Interviewer: The target is shikimate kinase from Actinomycetota: MPPRVILIGPPGAGKSSVGKSLSRLLKEDFVDTDTVIAEQEKQSIGEIFVDKGEPYFREVEEQVLLKQLVEHSGVLSLGGGAPLSTIAQGAIKASGSPVVFLDVTLAGAAPRVGFNRDRPLLLGNPRAQWQELMNVRRPIYESLAHHQLMTDKLTPNEAATAIVTLLS

The starting minibinder is: MKKLSKKIRREIAKEAKKFYKELKEDFKEENKDDDDDDKEALEDYVKESESELMRIFTTSLINSLNNSSSSSPP

Structure prediction before any mutation:
Amino acid sequence: MPPRVILIGPPGAGKSSVGKSLSRLLKEDFVDTDTVIAEQEKQSIGEIFVDKGEPYFREVEEQVLLKQLVEHSGVLSLGGGAPLSTIAQGAIKASGSPVVFLDVTLAGAAPRVGFNRDRPLLLGNPRAQWQELMNVRRPIYESLAHHQLMTDKLTPNEAATAIVTLLS
Amino acid sequence: MKKLSKKIRREIAKEAKKFYKELKEDFKEENKDDDDDDKEALEDYVKESESELMRIFTTSLINSLNNSSSSSPP
């Protein structure tokens, strides 16, 4: 059975926290693809990147997403890069599930993902890198989405309530 | 991503572990006075973002190790 709803969006948009709240309101189970990947690989996402690299992670991510689109009937949250695969995009559209793009500005996302502090190991400009990532990915998120919701000024519960209305 | 030398890959692995340790410590310190619901939401934002944060972190680290201003996003 396809998911009741699919959540997409950039880092810091609230896909997991909003998705958990939404699953409670809808009385459905919640699954996040990054969590499934980490459980399957028996490693954290960071460890997978370090040990096996991003190309491997993206292959596993695509396989996990395709499986969840068939097997998970509740709220499905996608890792930020999961919708980028052309195969993934086709499968998401073919599933018939409603897609909600959880949008956020850099100003909204930065404190949520830890960019609000000076960090010695984040050399370079992570805020600029986040914005460039979003500039590249926004057209894909918008093309997949049936609904779009700006989360900058919403709590997870407020965003979940808004999504229930959008789905009705 | 292009093939990296074995030495650079080891440095990335060491710094990635330090990055996650610091990130976890910073969230505990910054949120120690927040209520439990606020702490859970902030942890969820970081957890849901981990794969993309790793991409941002490795790009920053590679640029630092190469001592260059090159920007070549995949």

Designer: Every structure and effect on binding here comes from computation, not experiment.

Interviewer: If A16S and E48K went into the binder, would the complex be more or less stable?

Designer: Binder A16 has no steady contact, while E48 hydrogen-bonds to the backbone of target G14, K15 and S16. The prediction is less stable, so the starting design remains our reference. No reliable pose emerges. That backbone probably favors a carboxylate over lysine's positive charge, though the mutations aren't separated.

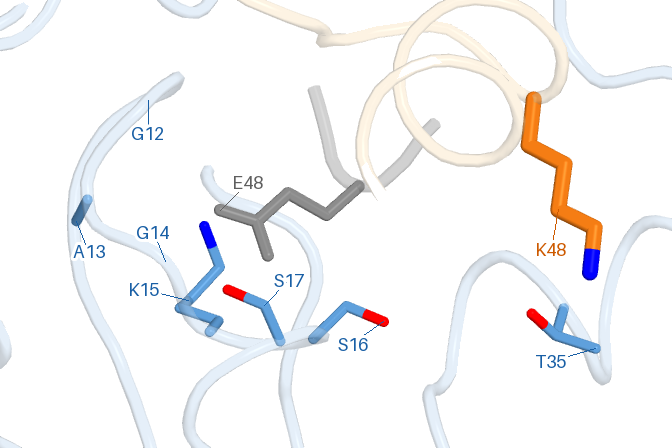
E48K overlaid on the reference pose near target G14, K15 and S16, with the old side chain gray, the new orange and target residues blue. The close-ups each come from a single predicted structure, whose polar contacts are dashed; the discussion ignores those that don't recur across predictions.

Interviewer: Is the E15Q, D26Y mutant likely to gain or lose affinity?

Designer: Binder E15 touches target L121, and D26 forms salt bridges with target R117 and R119. Likely neither; predicted affinity holds. Glutamine makes no lasting contact, while tyrosine lies against target G114, R117 and L121, perhaps offsetting the lost bridges. Neither mutation is kept.

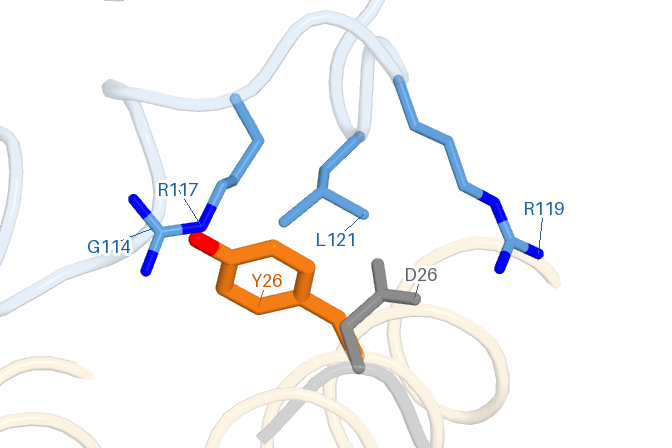
D26Y beside target G114, R117, R119 and L121.

Interviewer: What's the likely effect of K18I with Y45D?

Designer: Binder K18 touches target L121, and Y45 meets target G14 and R112. No real change is predicted, so the reference stays. Isoleucine grazes target R119, and aspartate hydrogen-bonds to target S16 and S17. The pose shifts, with gains and losses that may cancel.

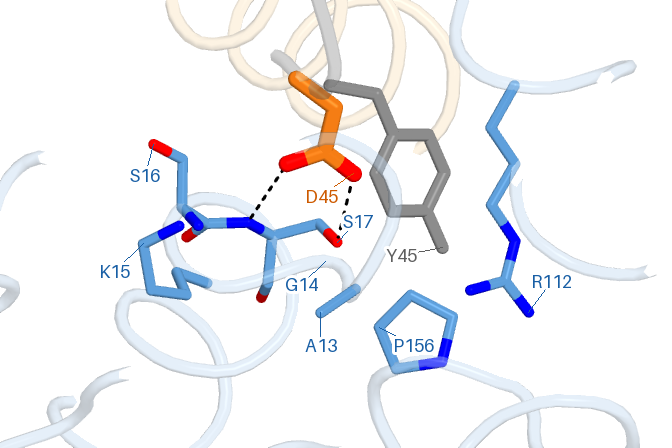
Y45D near target G14, S16, S17 and R112.

Interviewer: How does I56K fare against the reference?

Designer: Binder I56 nestles among target F115, P126, Q129 and W130. The mutant fares worse in the prediction and is dropped. Its placement is uncertain; burying a charge in this largely nonpolar patch is probably costly.

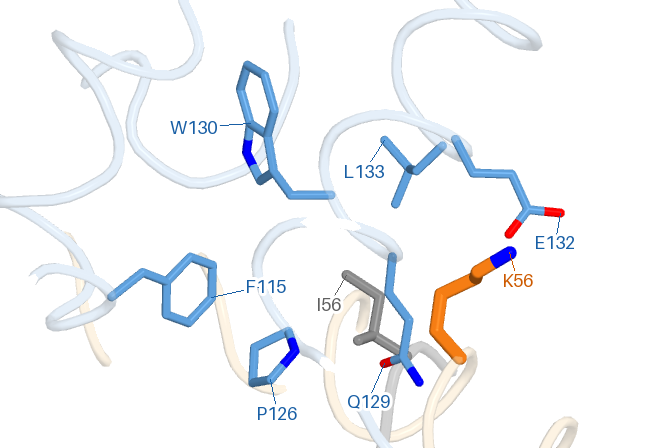
I56K among target F115, P126, Q129 and W130.

Interviewer: Would K47R make a stronger or weaker binder?

Designer: Binder K47 only brushes target T35. Neither; predicted binding is comparable, and lysine stays. Arginine sits near the similarly charged target K20, apparently adding nothing useful.

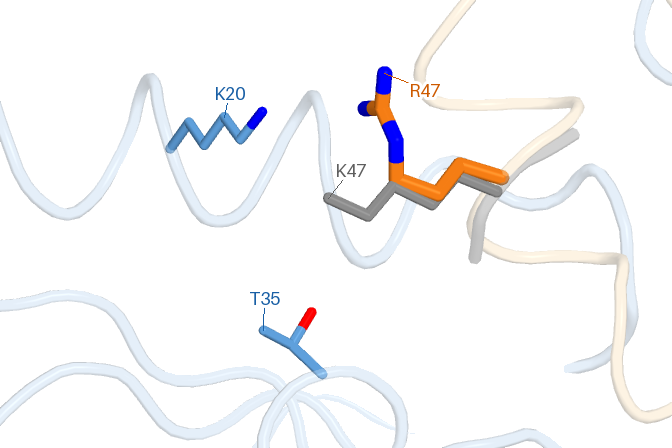
K47R near target K20 and T35.

Interviewer: With I56S, would the complex be more or less stable?

Designer: This replaces the same isoleucine, which touches target F115, P126, Q129 and W130. About equally stable in the model, and it isn't adopted. Serine hydrogen-bonds to target Q129. This suggests that lysine's charge or length matters more than losing isoleucine.

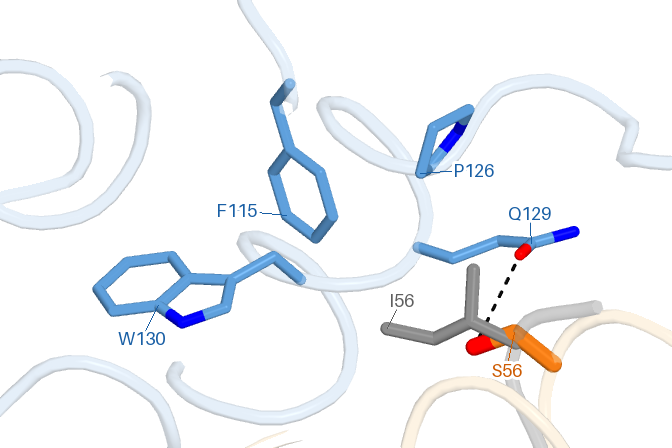
I56S among target F115, P126, Q129 and W130.

Interviewer: Assess whether F19A with E48L is likely to gain or lose affinity.

Designer: Binder F19 rests against target L121 and L122, while E48 engages the target backbone from G14 to S16. The mutant is predicted to lose affinity and is discarded. It has no dependable pose. Lost nonpolar contact, lost hydrogen bonds or both could be responsible.

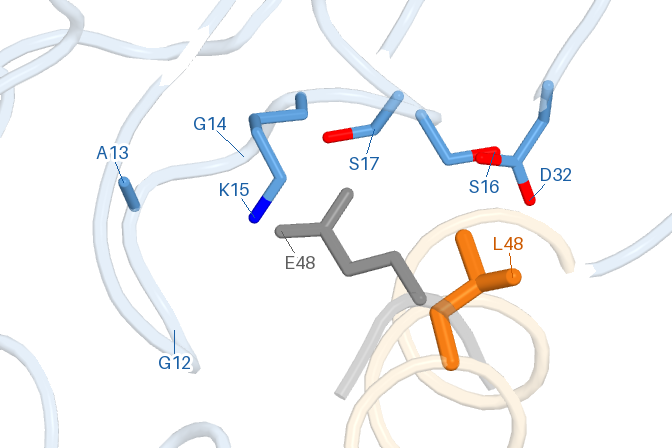
E48L overlaid on the reference pose near target G14, K15 and S16.

Interviewer: What effect would you expect from S49L?

Designer: Binder S49 touches target P11 and hydrogen-bonds to the backbone of target G12. A loss in binding is predicted, so serine stays. The model can't place this mutant reliably. Leucine's side chain cannot make that bond and may crowd the loop.

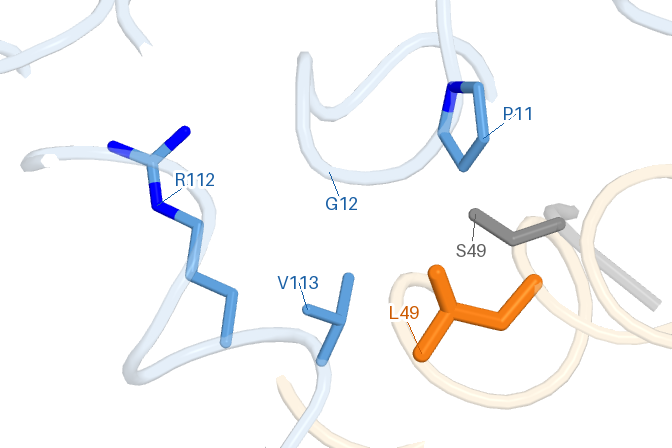
S49L beside target P11, G12, R112 and V113.

Interviewer: Briefly, how does E50A with S60A fare?

Designer: Binder E50 contacts target I45 and hydrogen-bonds to the G46 backbone; binder S60 hydrogen-bonds to target Q129. It fares about equally in the prediction, leaving the reference unchanged. The alanines touch target I45 and G124, respectively, so both hydrogen bonds seem dispensable.

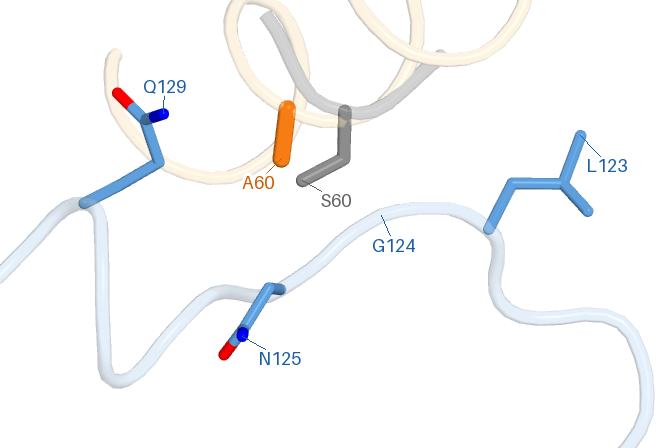
S60A near target L123, G124, N125 and Q129.

Interviewer: If S60L were made, would you call the binder stronger or weaker?

Designer: It gives up that serine's hydrogen bond to target Q129. Stronger, by prediction, and it becomes the reference. Leucine reaches target L123, G124, N125, P126 and Q129, probably covering surface that serine and alanine are too small to fill.

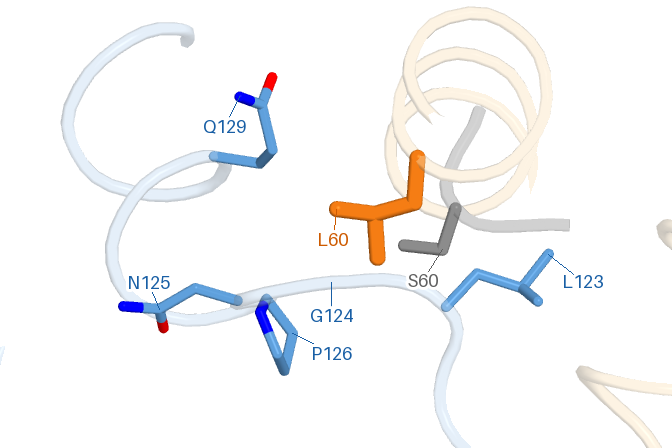
S60L near target L123, G124, N125, P126 and Q129.

Interviewer: Would adding R55V make the complex more or less stable?

Designer: Binder R55 forms a salt bridge with target E54. The modelled complex is far more stable, so R55V joins S60L in the reference. Valine rests against target F49, and binder R10 gains a salt bridge with target D51. With target R58 and R137 nearby, a compact neutral residue plausibly fits better than another positive charge.

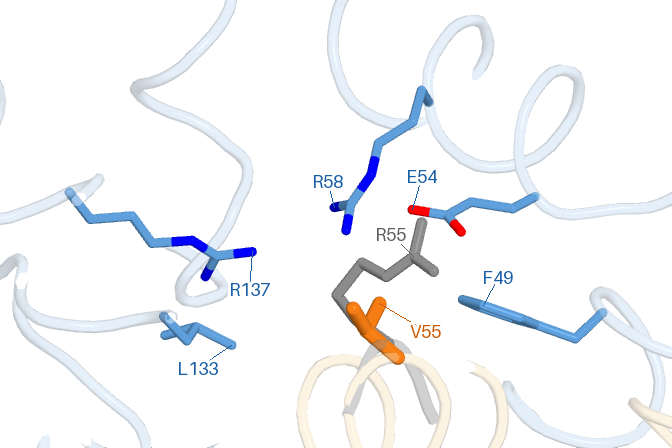
R55V among target F49, E54, R58 and R137.

Interviewer: Is M54E likely to gain or lose affinity?

Designer: Binder M54 lies against target G46 and F49. A large loss is predicted, so methionine stays. No trustworthy pose emerges. Glutamate probably pays to shed water against this nonpolar surface without gaining a partner for its charge.

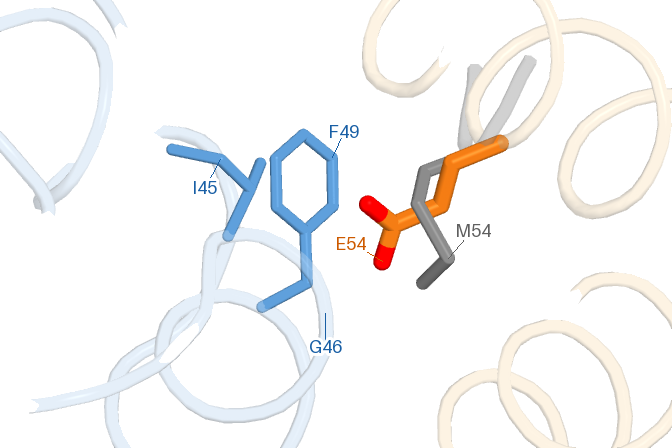
M54E overlaid on the reference pose near target I45, G46 and F49.

Interviewer: What's the likely effect of K17L with E52D?

Designer: Binder K17 touches target G46 and V50. Binder E52 contacts target P11 and G80, pairs with R58 and R137, and hydrogen-bonds to the G81 backbone. A gain in binding is predicted, and both mutations enter the reference. Leucine adds contact with target E47, while aspartate retains target P11, G80 and the R137 bridge. Leucine may suit the surface around target V50 better, but neither mutation can be credited alone.

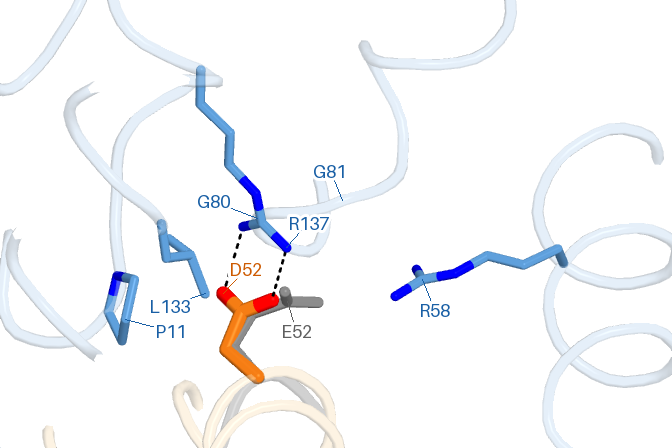
E52D among target P11, R58, G80, G81 and R137.

Interviewer: How does the D26E, S51A mutant compare with that reference?

Designer: Binder D26 now pairs with target R119, while S51 hydrogen-bonds to target D34 and touches target F57. It is predicted to fare about equally and isn't kept. Glutamate preserves the salt bridge, and alanine meets target F49 and F57, possibly compensating for the missing hydrogen bond.

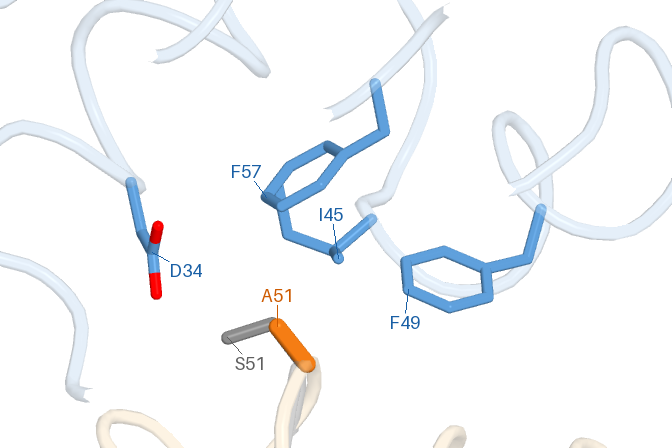
S51A near target D34, I45, F49 and F57.

Interviewer: Would L23I give a stronger or weaker binder?

Designer: Binder L23 leans on target F115 and R119. Neither; computed binding is comparable, so leucine stays. Isoleucine keeps only the R119 contact, but a new salt bridge between binder E40 and target K20 may help balance that.

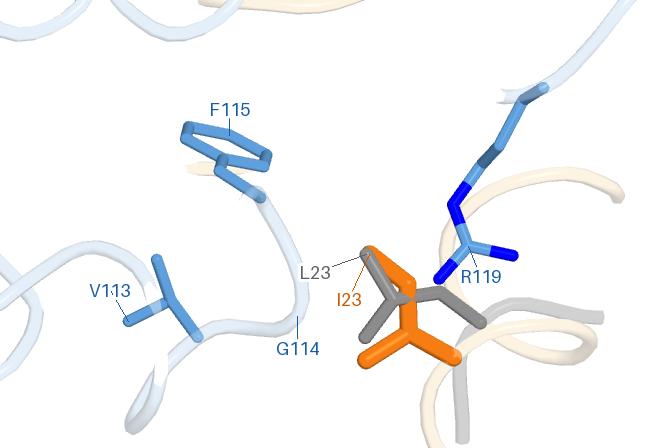
L23I beside target V113, G114, F115 and R119.

Interviewer: If L23F and D52I went in together, would the complex be more or less stable?

Designer: Binder L23 touches target F115 and R119; binder D52 touches target P11 and G80 and pairs with R137. Far less stable in the prediction, so both are dropped. Phenylalanine keeps leucine's partners. Isoleucine meets target P11 and L133 but loses the salt bridge, and binder S49 loses its hold on target P11 and G12. Removing the acid is the likelier cause, though it isn't isolated.

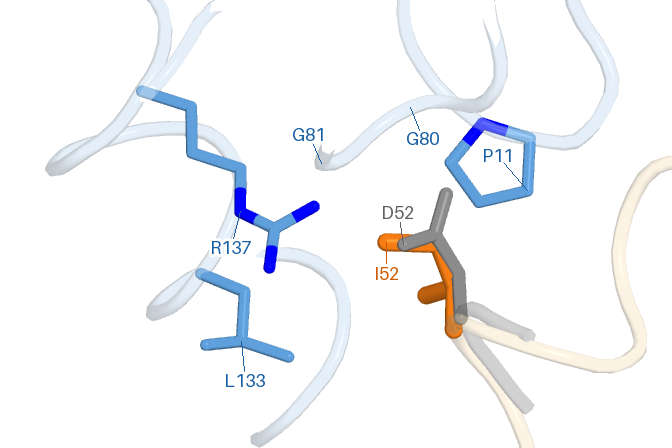
D52I among target P11, G80, L133 and R137.

Interviewer: Is S51A alone likely to gain or lose affinity?

Designer: Binder S51 hydrogen-bonds to target D34 and touches target F57. Likely neither; predicted affinity holds, and serine stays. Alanine again meets target F49 and F57, suggesting that either small residue serves here.

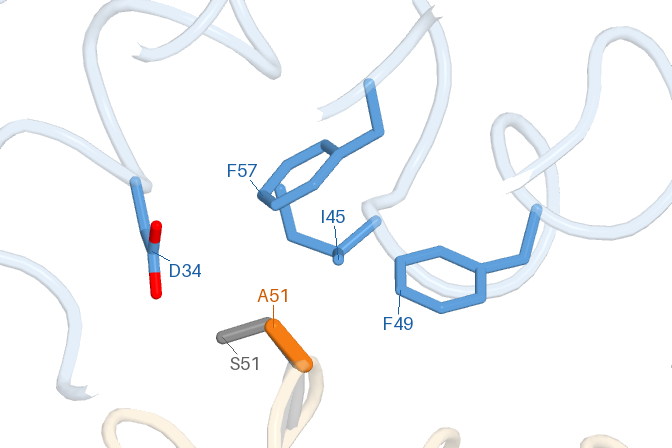
S51A beside target D34, I45, F49 and F57.

Interviewer: Which design comes out best overall?

Designer: The one carrying K17L, E52D, R55V and S60L, which has a confidently modelled interface and is predicted to bind far better than the start: MKKLSKKIRREIAKEALKFYKELKEDFKEENKDDDDDDKEALEDYVKESESDLMVIFTTLLINSLNNSSSSSPP

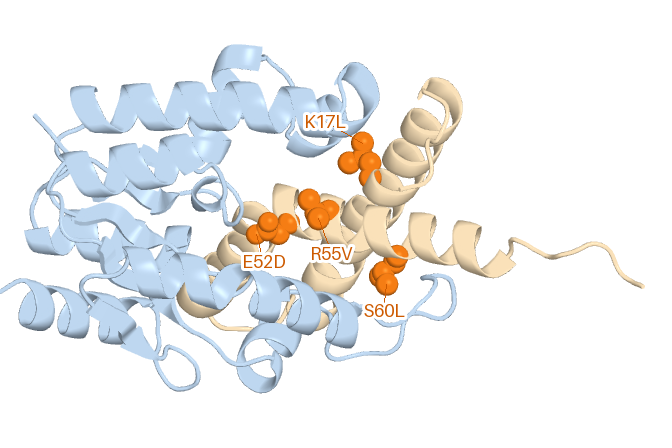
The whole final complex, with the target pale blue, the binder pale orange and side chains that differ from the start as orange spheres.

Interviewer: What does this target want from a binder?

Designer: The predictions favor polar anchors followed by nonpolar side chains along the binder's second helix. The anchors are E48 against the target's G14 to S16 backbone, a small hydrogen-bonding residue at 49, and an acid at 52 facing target R137. The evidence for 48 and 52 comes from paired mutations.

Further along, they favor methionine at 54 and valine at 55 against target F49, and leucine at 60 against the target loop around G124. On the first helix, binder L17 meets target V50 and binder F19 meets target L121 and L122, though neither contribution is isolated. Binder positions 26, 45, 47, 50 and 51 appear more forgiving.

The predictions argue against lysine at 56, glutamate at 54, arginine at 55 and a bulky leucine at 49, and probably against removing the acids at 48 and 52.